The target is a bacterial L,D-TPase catalytic domain-containing protein.

Target sequence: MSYRTPMARASAAGVDAVVVEKKARRLTLFSAGSPVHTYAVALGVHPVGPKIQEGDDRTPEGSYVIDGRNYNSAYHLALHLSYPNATDRARAAALGVDPGGDIMIHGLPNGFGWLGPAHRKHDWTRGCIAVTDSEIDEIGGLVPDGTPVQIKP

Starting nanobody, numbered sequentially along the chain: DVQLVESGGGLVHPGGSLRLSCAASGRPLSDYYVGWFRQAPGKDREFVAAIRMKDGTIYYADSVQGRFTISRDNDKNSVYLQMNSLKPEDTAVYYCAAFKLPSGTDGPGFSVYWGRGTQVTVSS

Predicted starting complex, target first:
Amino acid sequence: MSYRTPMARASAAGVDAVVVEKKARRLTLFSAGSPVHTYAVALGVHPVGPKIQEGDDRTPEGSYVIDGRNYNSAYHLALHLSYPNATDRARAAALGVDPGGDIMIHGLPNGFGWLGPAHRKHDWTRGCIAVTDSEIDEIGGLVPDGTPVQIKP
Amino acid sequence: DVQLVESGGGLVHPGGSLRLSCAASGRPLSDYYVGWFRQAPGKDREFVAAIRMKDGTIYYADSVQGRFTISRDNDKNSVYLQMNSLKPEDTAVYYCAAFKLPSGTDGPGFSVYWGRGTQVTVSS
Repeated sequence: MSYRTPMARASAAGVDAVVVEKKARRLTLFSAGSPVHTYAVALGVHPVGPKIQEGDDRTPEGSYVIDGRNYNSAYHLALHLSYPNATDRARAAALGVDPGGDIMIHGLPNGFGWLGPAHRKHDWTRGCIAVTDSEIDEIGGLVPDGTPVQIKP
Repeated sequence: DVQLVESGGGLVHPGGSLRLSCAASGRPLSDYYVGWFRQAPGKDREFVAAIRMKDGTIYYADSVQGRFTISRDNDKNSVYLQMNSLKPEDTAVYYCAAFKLPSGTDGPGFSVYWGRGTQVTVSS
């Protein structure tokens, strides 16, 4: 089964990958290896190093997919990532901790969308990746479920 | 903590004006956004206007642009909303709100301080 070809998941814009570069605070949409959109993001309040456990306020690093979405999110629109992946789960098990979950790419808290780009002057999430409301609307329209997401340091 | 006290609400005819005041106490607001939200009966609270206290950057909802003017007085730790050309759809409880983005050792998320609200009624 190919995530790129299910009829319900075809992207009209041809977006087939998402890359998040944590140090750069950059989220890039790709089509066939070429960047087509780039967004500045805010990360978890502890942005250095991968998420290890529930409550560490870190943003994950590794390979994930978009595995769901919430159009009624408290953060306008949220795209769910497949954190924890097998690597995350193995590491958490070795340390005897809960890896957590519910890592999203999302907009701003409801009622605060007017804040726009000012939101990302500081990292403010518990580990999720935040953009503006207009940016998550665009990303959500371009990026189907099943799209791979790579989160890099 | 920050305490916010709104005043200046009331009943006016369409086309009239009101000036809302929000006086803050407890701590300086220099790192805060301060603004106004409103809630009509049966509706969600909606953004009206805000000002970044540090540099005076101003934001308005589209529905009030050109009719409402937000301003600040840092010496009095206060924010004002001049509401002109009022319409019946402006009828709501108006809340002053203050918040800042977390930094340094702050925890995640937004912390918002709310006033108790002041009623504005625009009616024939």

All structures and binding outcomes here are computed predictions, with no measurements behind them.

The first step is Arg52Trp; relative to the starting design, our initial parent, predicted binding deteriorates. Arg52, in the binder's CDR2, lies close to target Lys121, placing two positive charges together. Tryptophan removes that repulsion, yet the variant cannot be placed reliably on the target. The bulky, rigid ring may cost more than losing the charge saves. The parent stays.

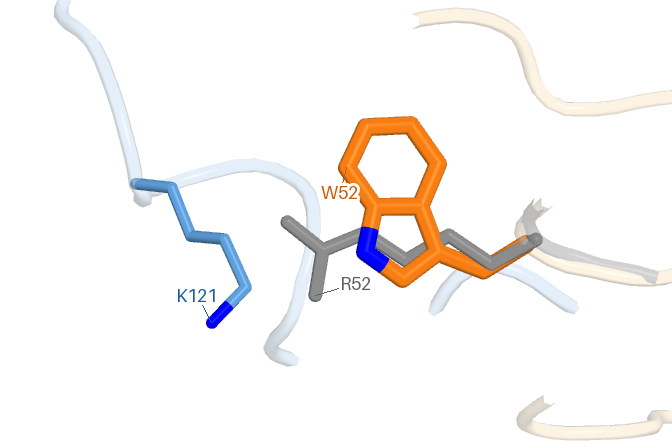
Arg52Trp is overlaid on the parent's pose near target Lys121, with the old side chain gray, the new one orange and target residues blue. Dashes in these pictures mark polar contacts in a single prediction; the text follows the consensus of the predictions, so the two can differ.

On the matter of Leu101Arg, modelled binding suffers badly. The parent's leucine, in CDR3, rests against target His119, while the arginine variant has no dependable binding geometry. A reasonable inference is that this spot suits a compact hydrophobic side chain and cannot accommodate a long, charged one. Leucine is kept.

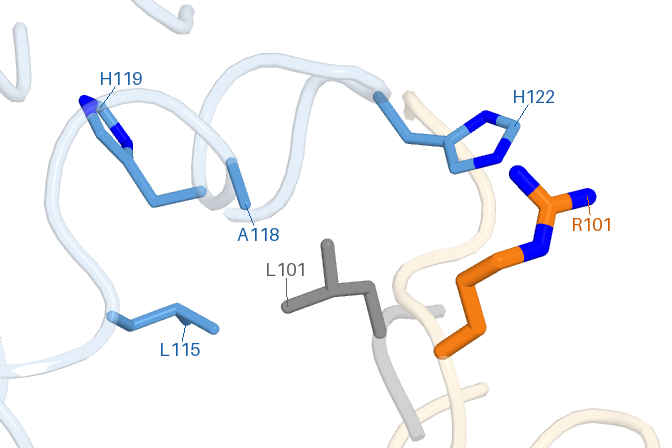
Leu101Arg is laid onto the parent's pose beside target Leu115, Ala118, His119 and His122.

Pro102Ser in the binder is expected to leave affinity about intact. Proline at this CDR3 position lies against target Trp124, which serine only grazes. The binder shifts: its Pro108 leaves target Val45 and Arg126, and its Gly109 loses a backbone hydrogen bond to Trp124. In exchange, binder Tyr59 reaches target Ala118, and binder Leu101 reaches target Leu115 and Trp124. Gains and losses appear to cancel, and the swap is not carried forward.

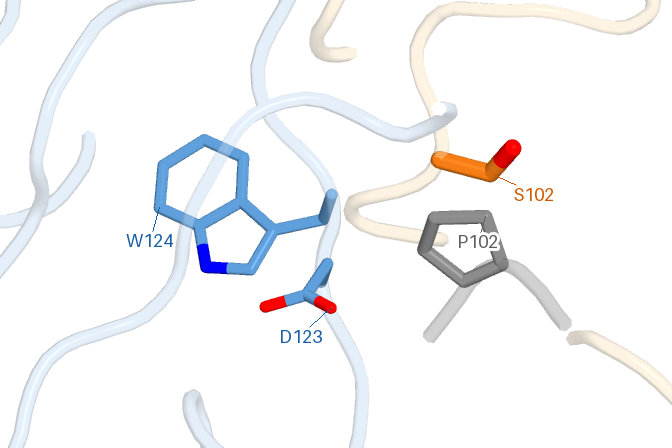
Pro102Ser is shown with target Asp123 and Trp124.

Carrying Phe99Tyr, the nanobody is predicted to be a much weaker binder than the parent. Phe99 in CDR3 meets a hydrophobic cluster on the target, made of Phe112, Trp114 and Leu115. Tyrosine adds only a hydroxyl, but no trustworthy pose emerges. Burying a hydroxyl without a hydrogen-bond partner is costly, and that or simple crowding could explain the loss. Phenylalanine remains.

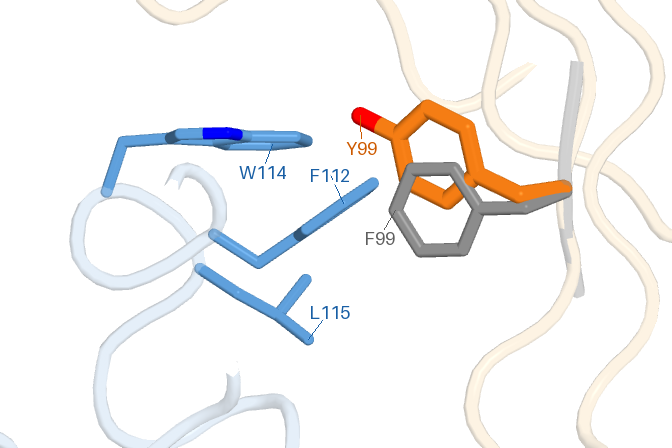
Phe99Tyr is overlaid on the parent's pose among target Phe112, Trp114 and Leu115.

The next step is Pro102Met; relative to the parent, computed binding persists essentially unchanged. Like serine, methionine only brushes target Trp124, and the pose moves. Binder Tyr59 gains target Ala118, and binder Leu101 gains target Pro109 and Leu115. Meanwhile, binder Phe99 loses Leu115, and binder Pro108 loses target Val45 and Arg126. Proline thus seems replaceable, though this swap offers no advantage and is set aside.

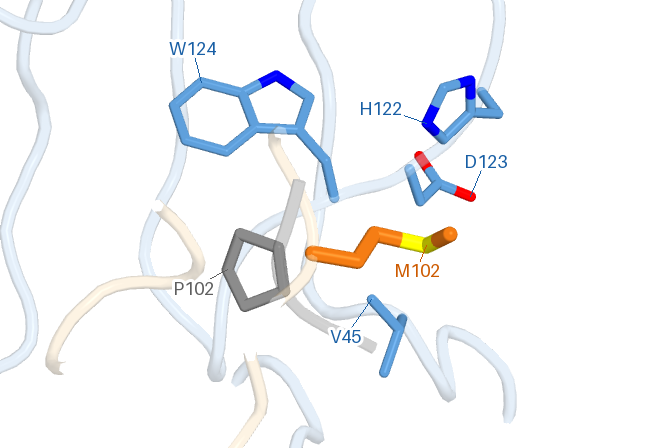
Pro102Met is shown near target Val45, His122, Asp123 and Trp124, with the parent laid onto the new pose.

With Arg52Asp, predicted binding improves. Where arginine faces target Lys121 with a like charge, aspartate forms a salt bridge. Compare tryptophan at the same CDR2 position: it also removes the positive charge, but fares worse. The benefit therefore seems to come from a small side chain that turns repulsion into attraction. This variant becomes the parent.

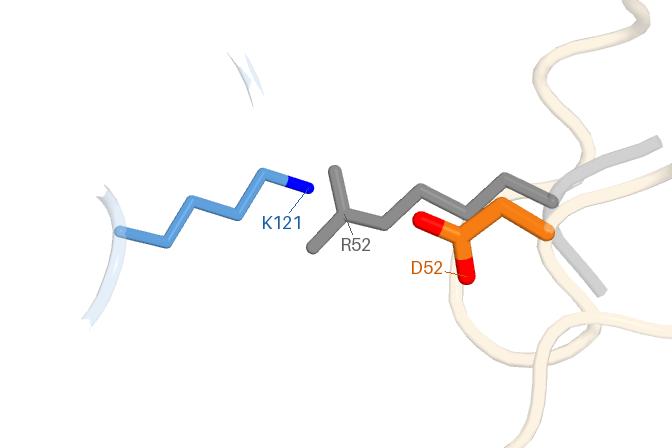
Arg52Asp is shown with target Lys121.

Ala50Met in the binder is expected to lower affinity sharply. Ala50, in CDR2, sits against target Trp114, and with methionine there the complex has no convincing arrangement. When a lone methyl group already reaches the target, little room may be left, so the longer chain probably intrudes on the space the tryptophan needs. Alanine is retained.

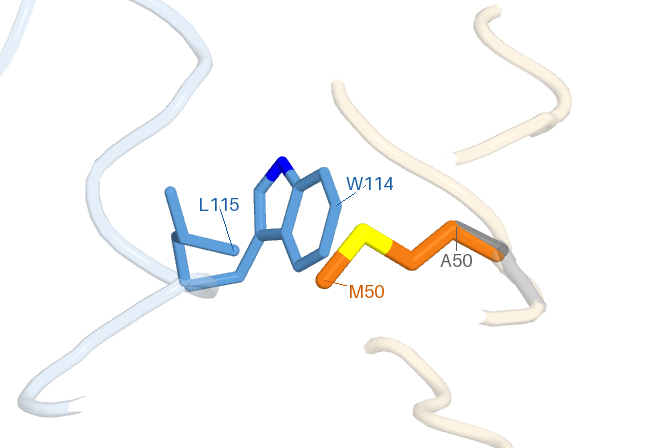
Ala50Met is laid onto the parent's pose beside target Trp114 and Leu115.

Carrying Phe110Arg, the nanobody is predicted to bind more weakly than the parent. This CDR3 phenylalanine touches target Pro109, Phe112, Leu115 and Trp124, a broad nonpolar surface. Arginine makes no lasting contact with the target, presumably because its charge is better off in water. The binder shifts, bringing its Tyr59 to target Ala118 and its Leu101 to target Pro109, but this apparently cannot make up for the ring. The swap is dropped.

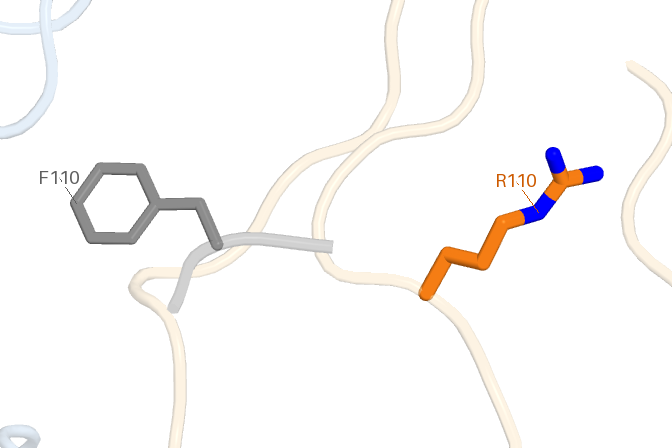
Phe110Arg is shown with the parent laid onto the new pose and no target residue close enough to draw.

Now take Tyr59Met; relative to the parent, modelled binding deteriorates. Tyr59 in CDR2 leans on target Trp114. Methionine keeps that contact and adds target Leu115, while Tyr33 in the binder's CDR1 loses touch with Trp114. Notice that reaching more residues need not help: a flat ring may fit the tryptophan better than a flexible chain does. Tyrosine stays.

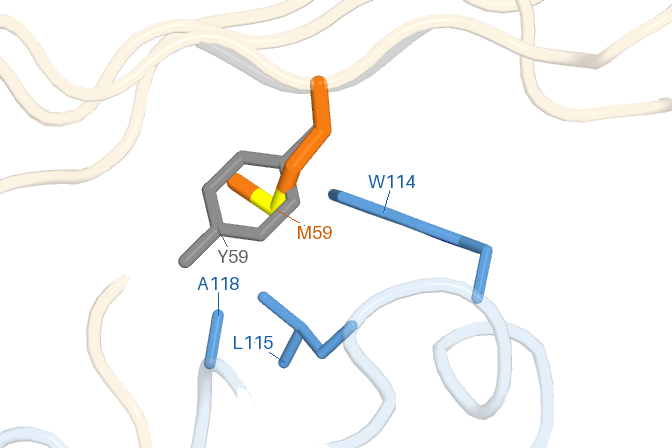
Tyr59Met is shown with target Trp114, Leu115 and Ala118, with the parent laid onto the new pose.

As for Ser103Gly, predicted binding is largely unaffected. The serine, in CDR3, lies against target His122, whereas glycine has no persistent contact. That small patch of packing seems to contribute little, and the parent is unchanged.

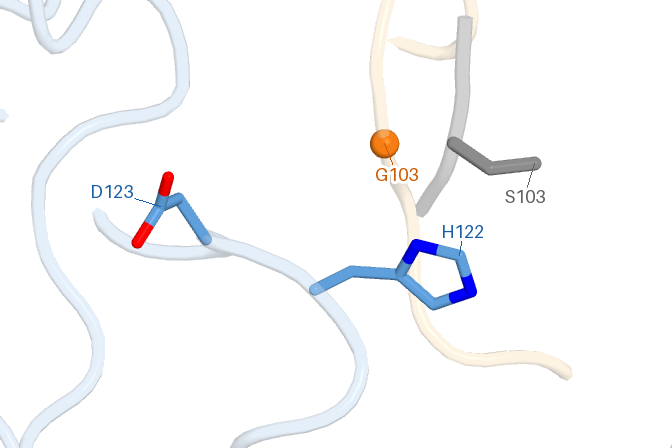
Ser103Gly is shown with target His122 and Asp123.

Tyr59Asn in the binder is expected to lower affinity. Asparagine still touches target Trp114, so the contacts alone do not explain the decline. However, both a nonpolar chain and a small polar amide now fall short of tyrosine, which suggests that its broad aromatic face is what matters. The swap is not kept.

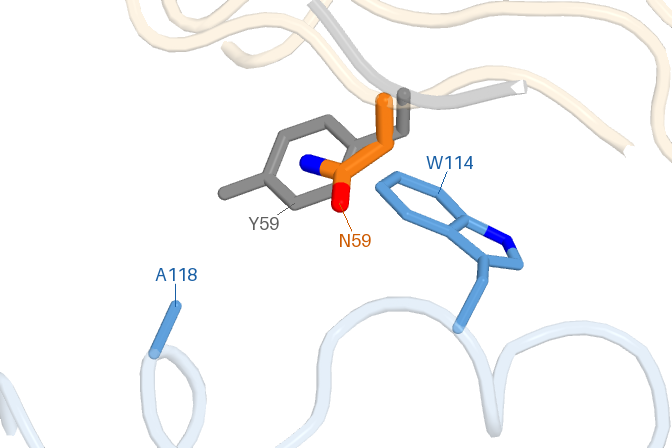
Tyr59Asn is shown with target Trp114 and Ala118.

Carrying Phe99Tyr, this time alongside Asp52, the nanobody is again predicted to be a far weaker binder. In this parent, Phe99 contacts target Phe112 and Trp114, and the tyrosine variant once more lacks a reliable pose. The salt bridge elsewhere evidently does not offset whatever the hydroxyl costs here, and phenylalanine stays.

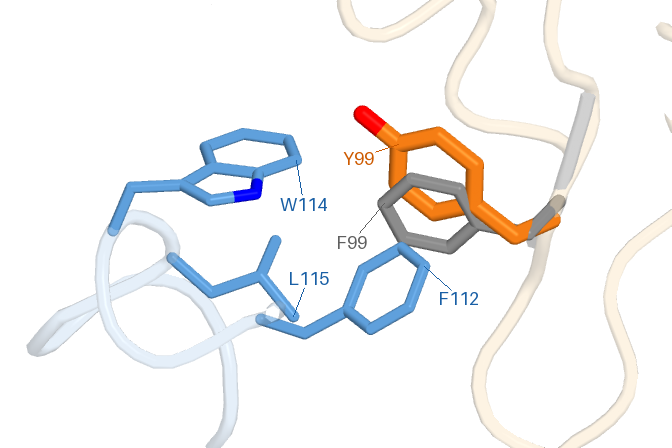
Phe99Tyr is overlaid on the Asp52 parent's pose among target Phe112, Trp114 and Leu115.

The next step is Pro102Tyr; relative to the parent, computed binding improves. In place of proline's contact with target Trp124, tyrosine lies against target Val45 and hydrogen-bonds to target Asp57. Elsewhere, binder Tyr59 gains target Ala118 and binder Tyr33 loses target Trp114. Since serine and methionine are neutral here, the gain plausibly needs a ring that both packs and holds a hydroxyl far enough out to find a partner. This variant becomes the parent.

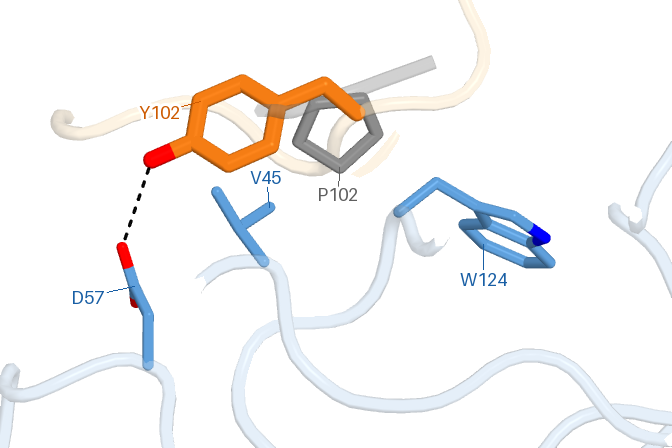
Pro102Tyr is shown with target Val45, Asp57 and Trp124, with the earlier binder laid onto the new pose.

On the matter of Ser103Thr, predicted binding improves. Neither side chain does much directly: serine in this parent skims target Trp124, Thr125 and Arg126, and threonine skims target Val45 and His122. Nearby, however, binder Tyr102 now packs against target Asp57 and Arg126, and the backbone of binder Pro108 hydrogen-bonds to Arg126, although binder Tyr59 loses target Ala118. Threonine's branched side chain may steady CDR3 in a useful shape, which glycine would not do. The swap joins the parent.

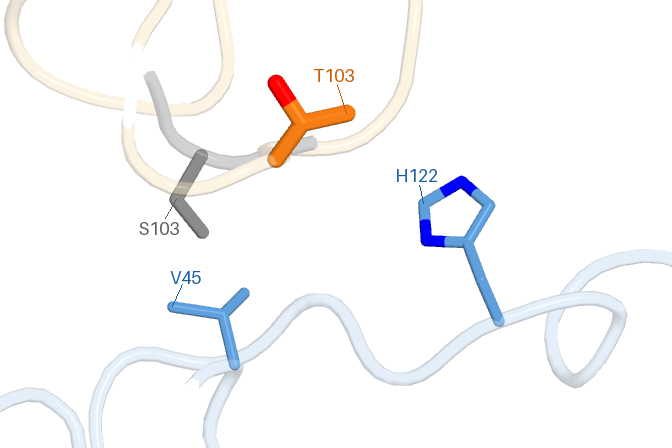
Ser103Thr is shown with target Val45 and His122, with the earlier binder laid onto the new pose.

Lys54Ser in the binder is expected to leave affinity much as it is. Neither residue at this CDR2 position holds a contact with the target, which fits the neutral result. Binder Tyr102 picks up target Thr125 without evident benefit, and the swap is not adopted.

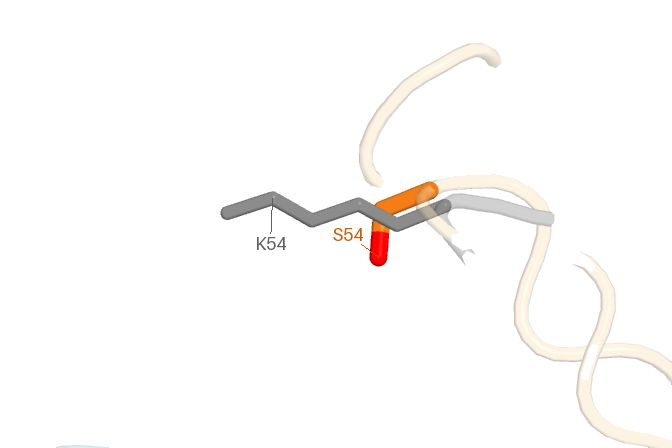
Lys54Ser is shown with no target residue close enough to draw.

The best design overall is Arg52Asp + Pro102Tyr + Ser103Thr. It is predicted to bind far better than the starting nanobody, and its interface is modelled with confidence.

Final sequence: DVQLVESGGGLVHPGGSLRLSCAASGRPLSDYYVGWFRQAPGKDREFVAAIDMKDGTIYYADSVQGRFTISRDNDKNSVYLQMNSLKPEDTAVYYCAAFKLYTGTDGPGFSVYWGRGTQVTVSS

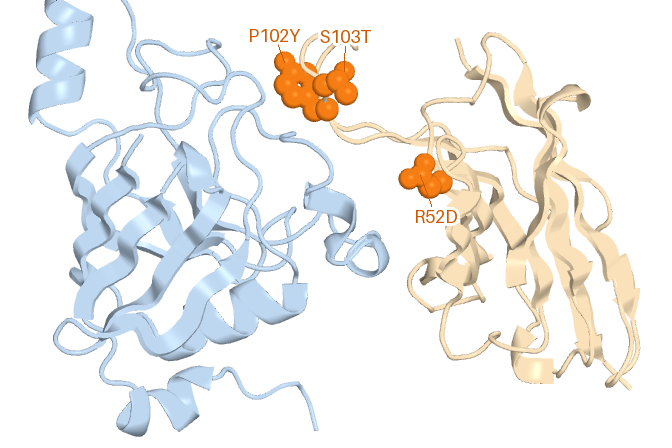
The whole final complex is shown with the target pale blue, the binder pale orange and the side chains from Arg52Asp + Pro102Tyr + Ser103Thr as orange spheres.

What does this target want from a binder? The predictions favor, first, a close hydrophobic fit around target Phe112, Trp114 and Leu115. On the binder, that means phenylalanine at 99 and 110, an aromatic ring at 59, a small residue at 50 and a nonpolar one such as leucine at 101. Binder Tyr33, Phe37, Phe47 and Val112 complete this surface, though no swap tests them.

Second, they favor matched polar partners around that core. Target Lys121 is best met by negative charge, supplied in the final design by salt bridges from binder Asp52 and Asp55. Tyrosine at binder position 102 hydrogen-bonds to target Asp57 while packing against target Val45, Trp124 and Arg126, and threonine at binder position 103 appears to support that arrangement.

The binder changes that the predictions disfavor are added bulk at 50, arginine or tryptophan at 52, loss of the ring at 59, a hydroxyl on the ring at 99, and arginine in place of the hydrophobic side chains at 101 and 110.